Changing a minibinder against a nucleotide-diphospho-sugar transferase

The target is a nucleotide-diphospho-sugar transferase from asterids, possibly a single domain of it: MYRDELETALDGASMANKTVIITIVNRAYTEGDKPMLDIFLDGFWLGENTRQLTNHLLVVAVDQTAFERCRFLRLHCYWLKTEGKDFANEKTFMSKDFIKMMWKRTHFLGDVLRRGYNFVFTVSQF

The starting minibinder is: NSYYAAIWSAEGGLQMDVGPDSIPDPERYLRETRRAVRRIAKENRKSLLVMRIVLRMILRDPSFSEERKAIYREVLRMIEEALAQ

Modelled complex:
Amino acid sequence: MYRDELETALDGASMANKTVIITIVNRAYTEGDKPMLDIFLDGFWLGENTRQLTNHLLVVAVDQTAFERCRFLRLHCYWLKTEGKDFANEKTFMSKDFIKMMWKRTHFLGDVLRRGYNFVFTVSQF
Amino acid sequence: NSYYAAIWSAEGGLQMDVGPDSIPDPERYLRETRRAVRRIAKENRKSLLVMRIVLRMILRDPSFSEERKAIYREVLRMIEEALAQ
Repeated sequence: MYRDELETALDGASMANKTVIITIVNRAYTEGDKPMLDIFLDGFWLGENTRQLTNHLLVVAVDQTAFERCRFLRLHCYWLKTEGKDFANEKTFMSKDFIKMMWKRTHFLGDVLRRGYNFVFTVSQF
Repeated sequence: NSYYAAIWSAEGGLQMDVGPDSIPDPERYLRETRRAVRRIAKENRKSLLVMRIVLRMILRDPSFSEERKAIYREVLRMIEEALAQ
């Protein structure tokens, strides 16, 4: 019986109690002079006794650029495919694409719960 | 750029999907968050460490309103109290 890619990523990132730290990122989250992903990771490195929690971080990328950045940083990565739509660019608030992305995120987190994992979900870039 | 923060345990617990502007019912939000923090402190203490990191990052981010930050400071206080036991 095969595990799918998501189960493999969840298992690889999970704590002993099946808790996974999840962040969902797009290209904008990984770019700029101080990318939000790097600031987030600095919180783990600069925090008291939190460095090893990065072993339990699953970065869910919604575009190729974010996925490649995750791989470069040697984190646990999962590429959430979005029905062929390009979500790399920032979306207008409350547009149809923005709402669809919000719904897709909610559905994904529900799937994580249905697989028997707990999660701590962090910030997302829109 | 806009983004939002959500802090939960995964047991069908409270998901706080909040935009950068406001929380519609702050007193209900804080009551539900306090219950969640108490549960997480017993069941998944390391998740509180992550939540503290996220809240500290949010509080330093100028894109969040001061009204919303006031609520997040209270949540951070709840978490720090739970971690200090």

All structures and binding outcomes here come from computation, and none has been measured.

Q: Does N to S at position 1 of the binder help or hurt predicted binding?

A: Neither. At the binder's tip, N1 only grazes target E90 and Q125, and the smaller serine grazes E90 alone. Such slight contact probably contributes little. The starting sequence remains the working design.

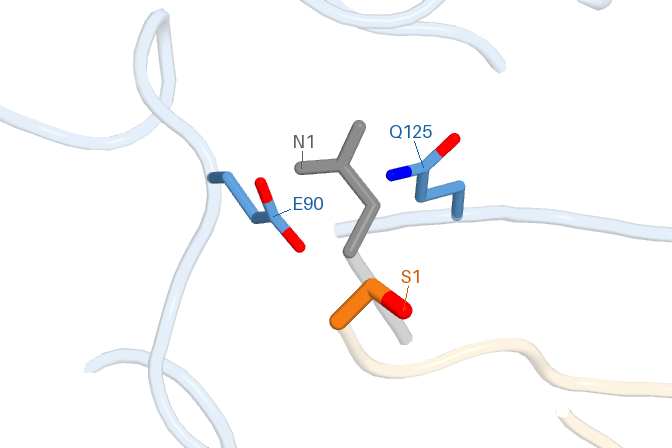
N to S at position 1, with the old side chain in gray, the new one in orange, and target E90 and Q125 in blue. In every panel, a dashed line is a polar contact in that particular model; the discussion ignores those that don't recur across predictions.

Q: Is predicted binding increased, decreased or unchanged by Y to N at position 4, E to R at position 43 and V to I at position 50?

A: Greatly decreased. In the working design, Y4 on the first strand lies against target M102 and makes a backbone hydrogen bond with target S124. Binder V50, on the second helix, nestles among target I21, F44 and V120, while binder E43 skims target N17. The variant has no reliable modelled position, so lost aromatic contact and crowding at position 50 are only possible explanations.

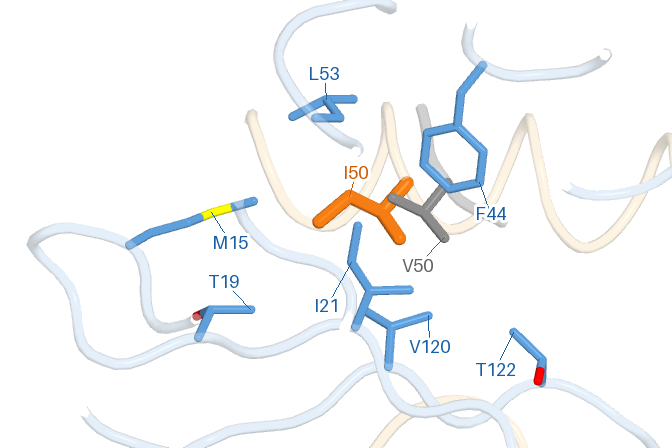
V to I at position 50, among target residues including I21, F44 and V120.

Q: Would Y to L at position 3, A to L at position 6 and R to G at position 52 make the binder better?

A: Probably not; it is predicted to be worse. Beforehand, binder Y3 rests on target Q125, binder A6 rests on target F121, and binder R52 has no consistent partner. The variant's placement is uncertain. Glycine could loosen the second helix, or the leucines could fit the strand's contacts poorly.

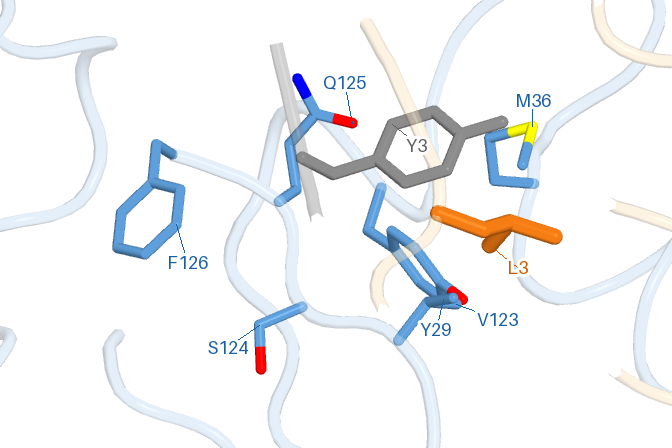
Y to L at position 3, overlaid on the earlier pose near target M36, S124 and Q125.

Q: Should I expect E to K at position 11, D to S at position 17 and N to V at position 44 to boost binding?

A: No, expect a steep decline. The binder's loop residue N44 hydrogen bonds to target N17 and T19, which a valine side chain cannot do. Binder E11 only brushes target N118, and binder D17 makes no lasting contact. Losing those polar bonds may matter, but the variant yields no dependable complex to check.

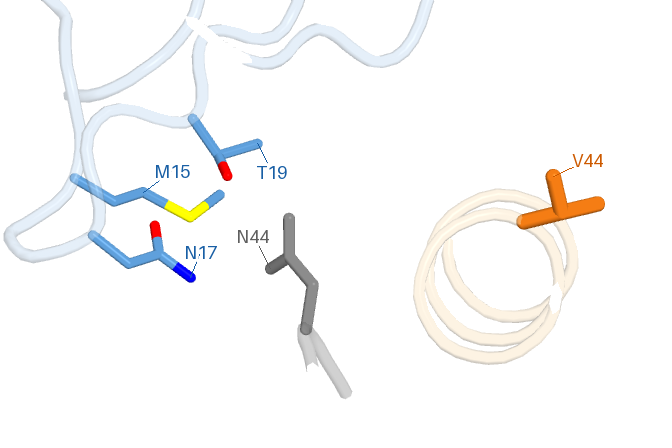
N to V at position 44, overlaid on the earlier pose beside target M15, N17 and T19.

Q: Do N to H at position 44, L to E at position 49 and I to P at position 53 help or hurt?

A: They hurt badly in the prediction. On the binder's second helix, L49 covers target T50 and L53, and I53 covers target G43, F44 and T50. Glutamate puts charge on this nonpolar face, proline tends to break helices, and histidine may disturb the hydrogen bonds of binder N44. Any of these could explain why the variant cannot be placed reliably.

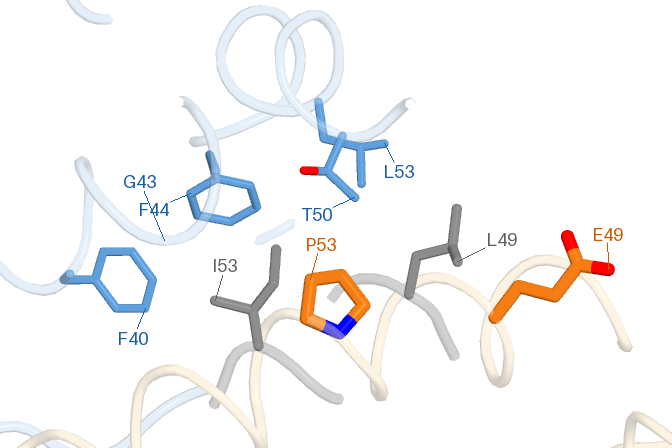
I to P at position 53 and L to E at position 49, with target G43, F44, T50 and L53.

Q: Is predicted binding increased, decreased or unchanged by E to R at position 43 alone?

A: Unchanged. E43, on the binder's first helix, scarcely reaches target N17, and arginine finds no regular partner. The change is not kept, but it suggests that the earlier loss with positions 4, 43 and 50 involves at least one of the other two.

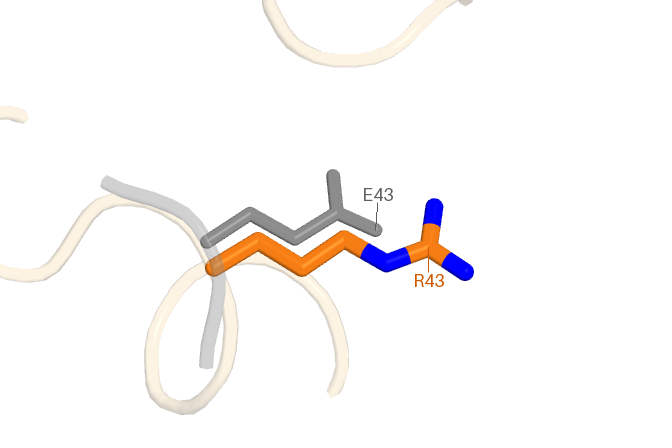
E to R at position 43, with no target residue close enough to draw.

Q: Would S to W at position 47, I to Y at position 53 and V to D at position 54 make the binder better?

A: Probably not; its computed binding is far worse. All three lie on the second helix, with S47 just reaching target T19 and V120, I53 against target G43, F44 and T50, and V54 against target T122. No trustworthy arrangement emerges for the variant. Large rings may crowd this face, and aspartate may be costly to bury.

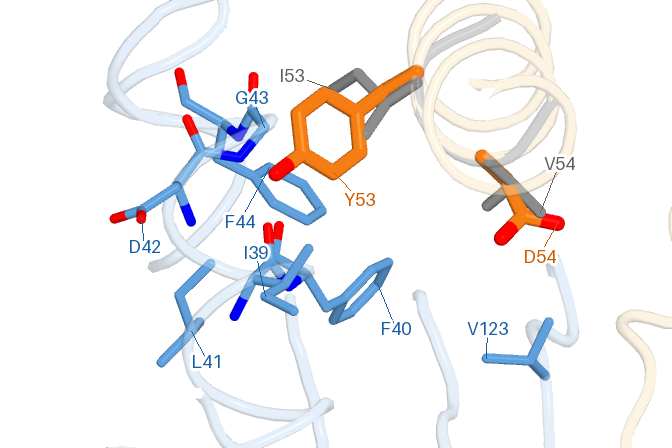
I to Y at position 53 and V to D at position 54, overlaid on the earlier pose near target F40, G43, F44 and V123.

Q: Should I expect A to V at position 6 to boost binding?

A: No, expect no change. Valine keeps this strand position against target F121 and adds a backbone hydrogen bond to it. There seems to be room for a slightly larger nonpolar side chain, but the new bond brings no clear predicted gain. The working design keeps alanine.

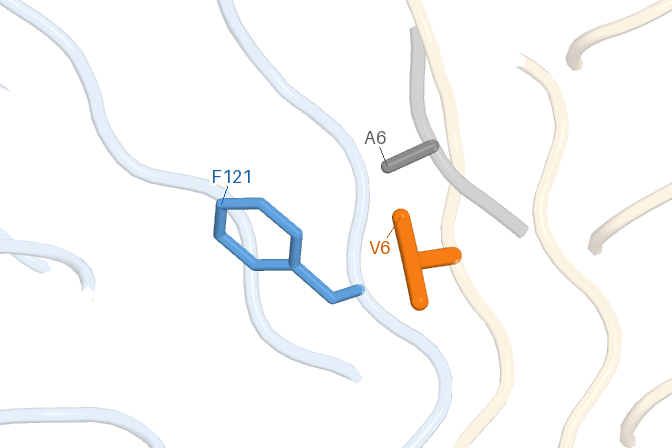
A to V at position 6, beside target F121.

Q: Does M to I at position 51 help or hurt predicted binding?

A: It helps. Either side chain on the second helix only grazes target V120, so the local contacts do not explain the gain. Elsewhere, binder Y4 comes to rest on target V123, perhaps because the branched isoleucine subtly adjusts how the binder sits. I51 joins the working design.

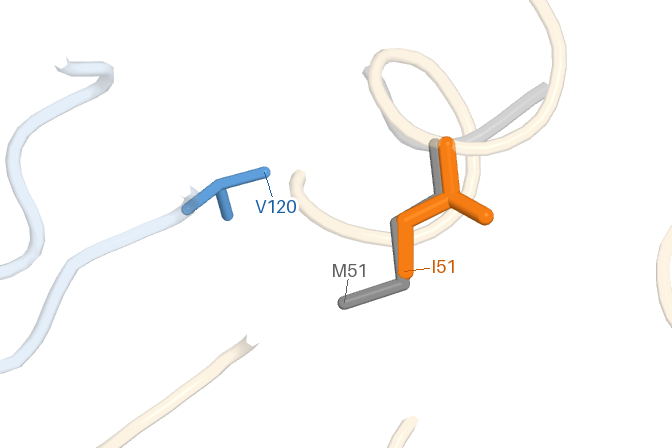
M to I at position 51, beside target V120.

Q: Is predicted binding increased, decreased or unchanged by W to F at position 8, I to A at position 53 and M to E at position 57?

A: Sharply decreased. Binder W8 lies against target F119 and pairs with its backbone. Binder I53 covers target G43 and F44, and binder M57 covers target I39 and F40. The variant's position is unresolved, but shrinking two nonpolar side chains and charging another plausibly strips away hydrophobic contact.

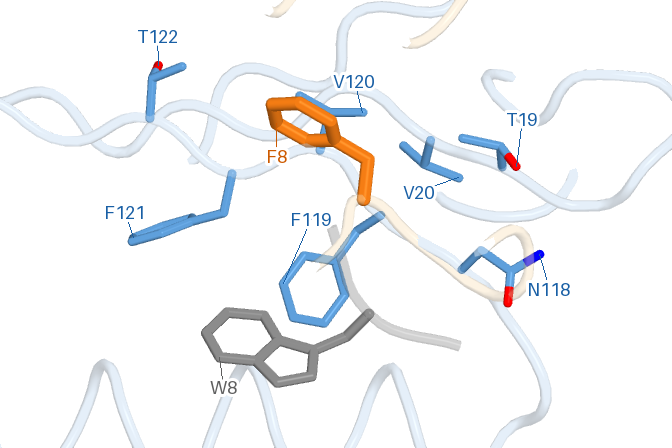
W to F at position 8, overlaid on the earlier pose near target F119, V120 and F121.

Q: Would N to S at position 1, T to V at position 33 and E to R at position 43 make the binder better?

A: Probably, yes, and the predicted gain is large. Position 1 loses a backbone hydrogen bond to target Q125, position 33 on the first helix has no regular target contact before or after, and position 43 still skims target N17. The binder shifts, however. Its S2 and Y4 meet target F93, and Y4 also reaches target F98 while leaving target V123. Binder W8 leaves target F119.

The changes at 1 and 43 are each neutral in the starting design, so valine may be acting through the binder's fold, but it is not tested alone. All three are kept.

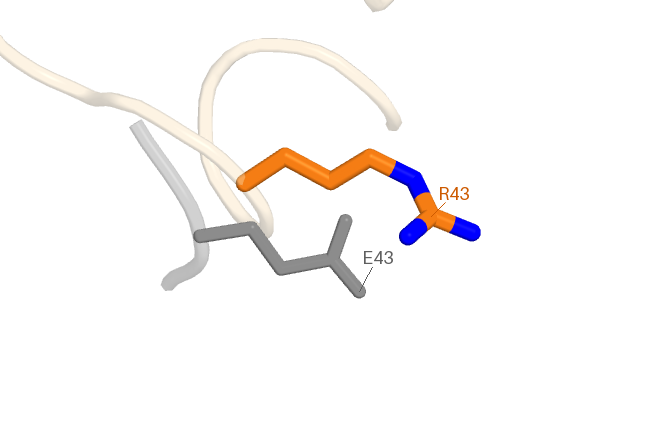
E to R at position 43, with no target residue within drawing range.

Q: Should I expect Q to V at position 15 to boost binding?

A: No, expect a large decline. Neither residue, on the binder's second strand, consistently touches the target. Yet binder S2 loses target F93, binder A6 loses its backbone bond to target V123, and binder W8 no longer rests against target F121. The effect appears indirect, perhaps through how the second strand supports the first.

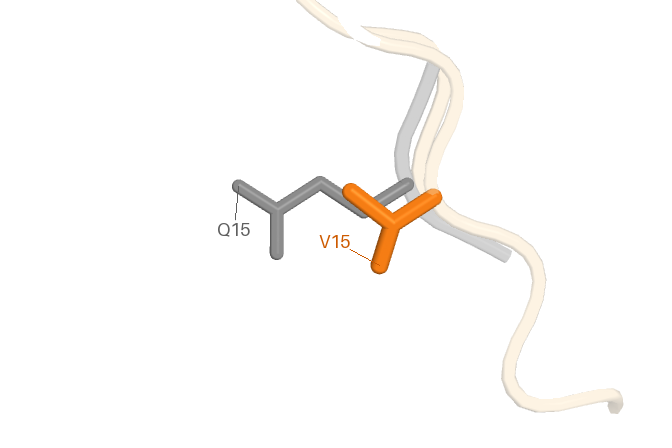
Q to V at position 15, with no target residue near enough to show.

Q: Does E to I at position 11 help or hurt predicted binding?

A: It hurts. The binder's loop residue E11 hydrogen bonds to target T19 and leans on target N118. Isoleucine touches both, but its side chain cannot hydrogen bond, which probably suits this polar patch less well. Binder Y4 also trades target F93 and F98 for V123. The working design keeps glutamate.

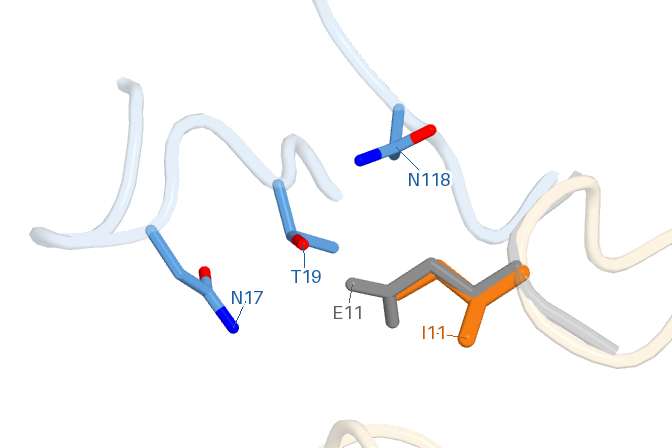
E to I at position 11, with target N17, T19 and N118.

Q: Is predicted binding increased, decreased or unchanged by A to E at position 6, A to P at position 10 and P to R at position 20?

A: Strongly decreased. The binder shifts, and position 6 trades its packing against target F121 and backbone bond to target V123 for a backbone bond to F121. Binder A10 touches and pairs with target F119, whereas proline, which lacks a backbone NH, merely brushes target N118. Arginine loses the contact of binder P20 with target F93, which binder S2 and Y4 also leave. Each change could contribute, and new contacts along the strand do not appear to compensate.

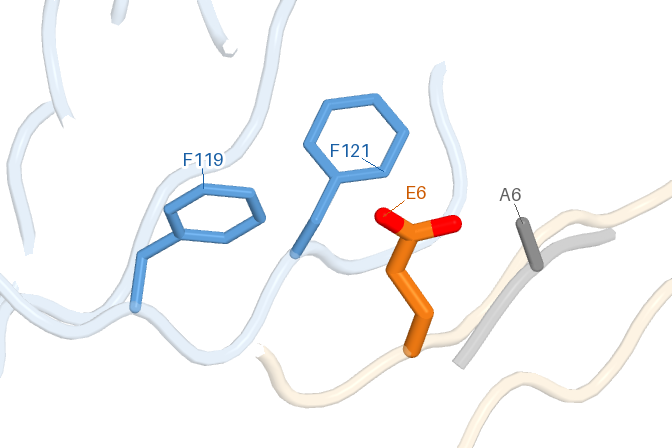
A to E at position 6, with the old binder overlaid on the new pose beside target F119 and F121.

Q: Would E to G at position 11, I to L at position 53 and M to R at position 57 make the binder better?

A: Probably not; the prediction is far worse. Glycine removes the side chain that meets target T19 and N118, leucine reshapes the one facing target G43, F44 and T50, and arginine brings charge to the site facing target I39 and F40. The variant has no convincing placement, so the cause is uncertain, though either charge at position 57 has now accompanied a large loss.

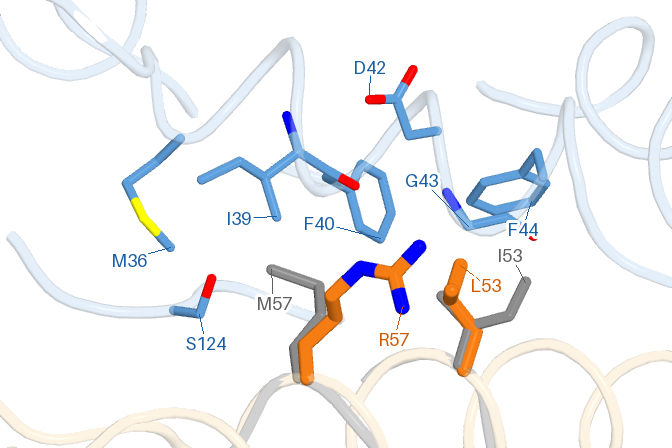
I to L at position 53 and M to R at position 57, overlaid on the earlier pose near target I39, F40, G43 and F44.

Q: Should I expect W to Y at position 8, D to E at position 17 and S to E at position 47 to boost binding?

A: Yes, a boost is predicted. Binder W8 lies against target R105, L109 and F121 and pairs with the F121 backbone. Tyrosine instead meets target L113 and F119 and pairs with the F119 backbone. The longer E47 keeps the contact with target V120 and adds target T19, while position 17 still has no steady partner.

As the binder shifts, its S2 and Y4 give up their contacts at target F93 and F98. Binder S2 now bonds to the backbone of target Q125, binder Y3 meets target M36, and binder Y4 meets target F121. The smaller ring may favor this strand alignment, though no change is isolated. All three enter the working design.

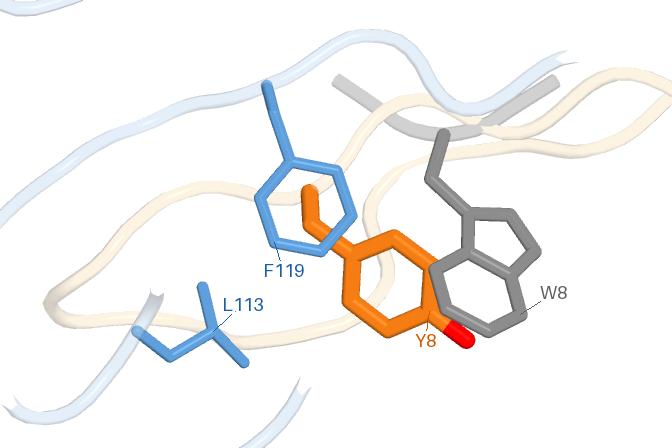
W to Y at position 8, with the old binder overlaid on the new pose beside target L113 and F119.

Q: Do Y to L at position 8, L to K at position 49 and I to L at position 51 help or hurt predicted binding?

A: They hurt a great deal. Binder L8 still touches target F119 but loses the backbone bond and the contact with target L113. Binder K49 keeps target T50 but loses target L53. Binder S2, Y3 and A5 also lose contacts. This loosening seems to outweigh the closer fit of binder L51 against target V120 and a new hydrogen bond from binder E47 to target T19.

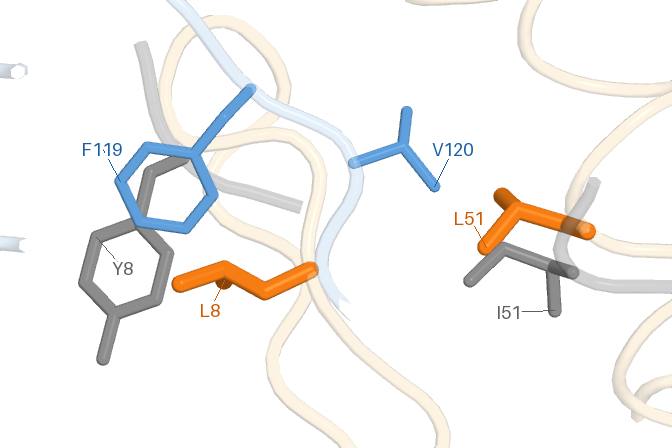
Y to L at position 8 and I to L at position 51, with the old binder overlaid on the new pose near target F119 and V120.

Q: Is predicted binding increased, decreased or unchanged by Y to F at position 3, Y to E at position 4 and M to L at position 57?

A: Decreased. Binder F3 preserves the contacts with target M36 and S124. Binder E4 loses the tyrosine's packing against target F121 and V123, and its backbone bond moves from target V123 to Q125 as the strand slides. Binder L57 holds target F40 but not I39. Reduced nonpolar contact at 4 and 57 is a plausible cause.

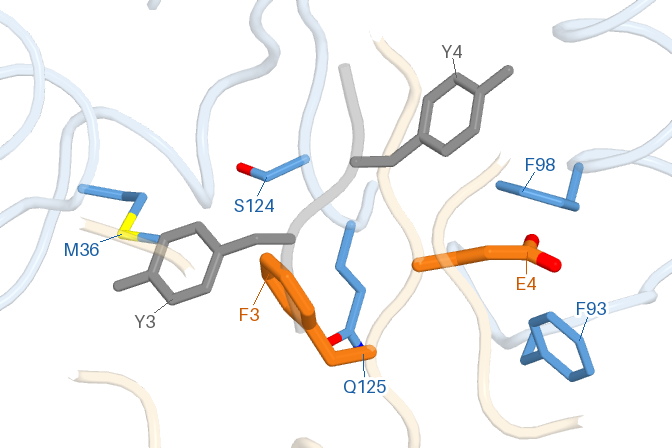
Y to E at position 4 and Y to F at position 3, with the old binder overlaid on the new pose near target M36, S124 and Q125.

Q: Would Y to F at position 8, A to P at position 10 and E to S at position 47 make the binder better?

A: Probably not; modelled binding is much worse. Binder F8 retains the tyrosine's contacts. Binder A10 rests on target G116 and makes a backbone hydrogen bond to target N118, whereas proline only skims target Y117 and N118. Serine hardly reaches target T19 and V120, and binder R52 loses its salt bridge to target E48. The contacts point toward positions 10 and 47 without separating them. The working design stays as it is.

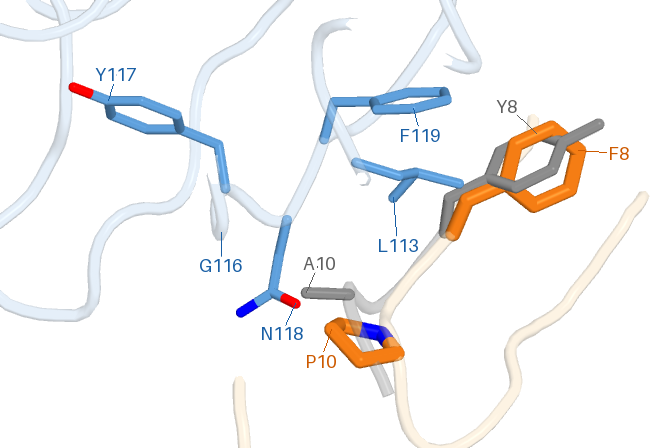
Y to F at position 8 and A to P at position 10, with target L113, G116, N118 and F119.

Q: Which design is best overall?

A: It carries S1, Y8, E17, V33, R43, E47 and I51, has a confidently modelled interface, and is predicted to bind far better than the start. Its sequence is: SSYYAAIYSAEGGLQMEVGPDSIPDPERYLREVRRAVRRIAKRNRKELLVIRIVLRMILRDPSFSEERKAIYREVLRMIEEALAQ

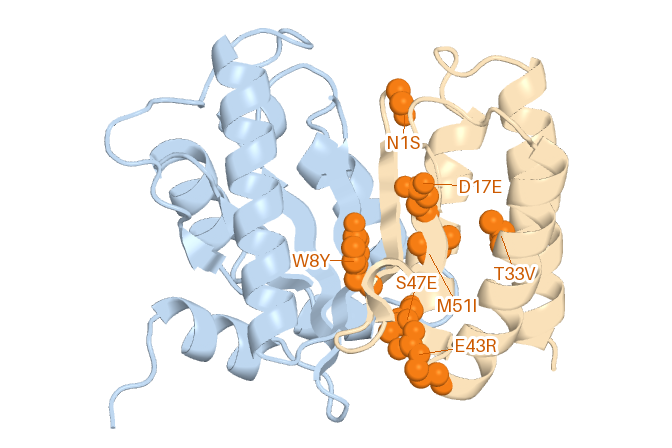
The final complex, with the target in pale blue, the binder in pale orange, and side chains that differ from the start as orange spheres.

Q: What does this target want from a binder?

A: The predictions favor a binder strand that pairs backbone to backbone along target F119 to Q125. It carries aromatic side chains at 3, 4 and 8, facing target M36, F121 and L113 respectively, and a small nonpolar one at 6. Alanine suits position 10, where both proline variants fare much worse.

They also favor a largely nonpolar helix face, with binder L49, V50, I53, V54 and M57 covering target I21, I39, F40, F44, L53, V120 and T122. Long charged side chains suit its rim, where binder K46 meets target M15, binder E47 meets target T19, and binder R52 pairs with target E48.

The predictions discourage charge at 6, 49, 54 or 57, proline in the contact helix, and loss of the rings at 4 or 8, although these lessons come from combined changes. Single changes favor isoleucine over methionine at 51, and argue for keeping polar E11 and Q15 and avoiding isoleucine at 11 and valine at 15.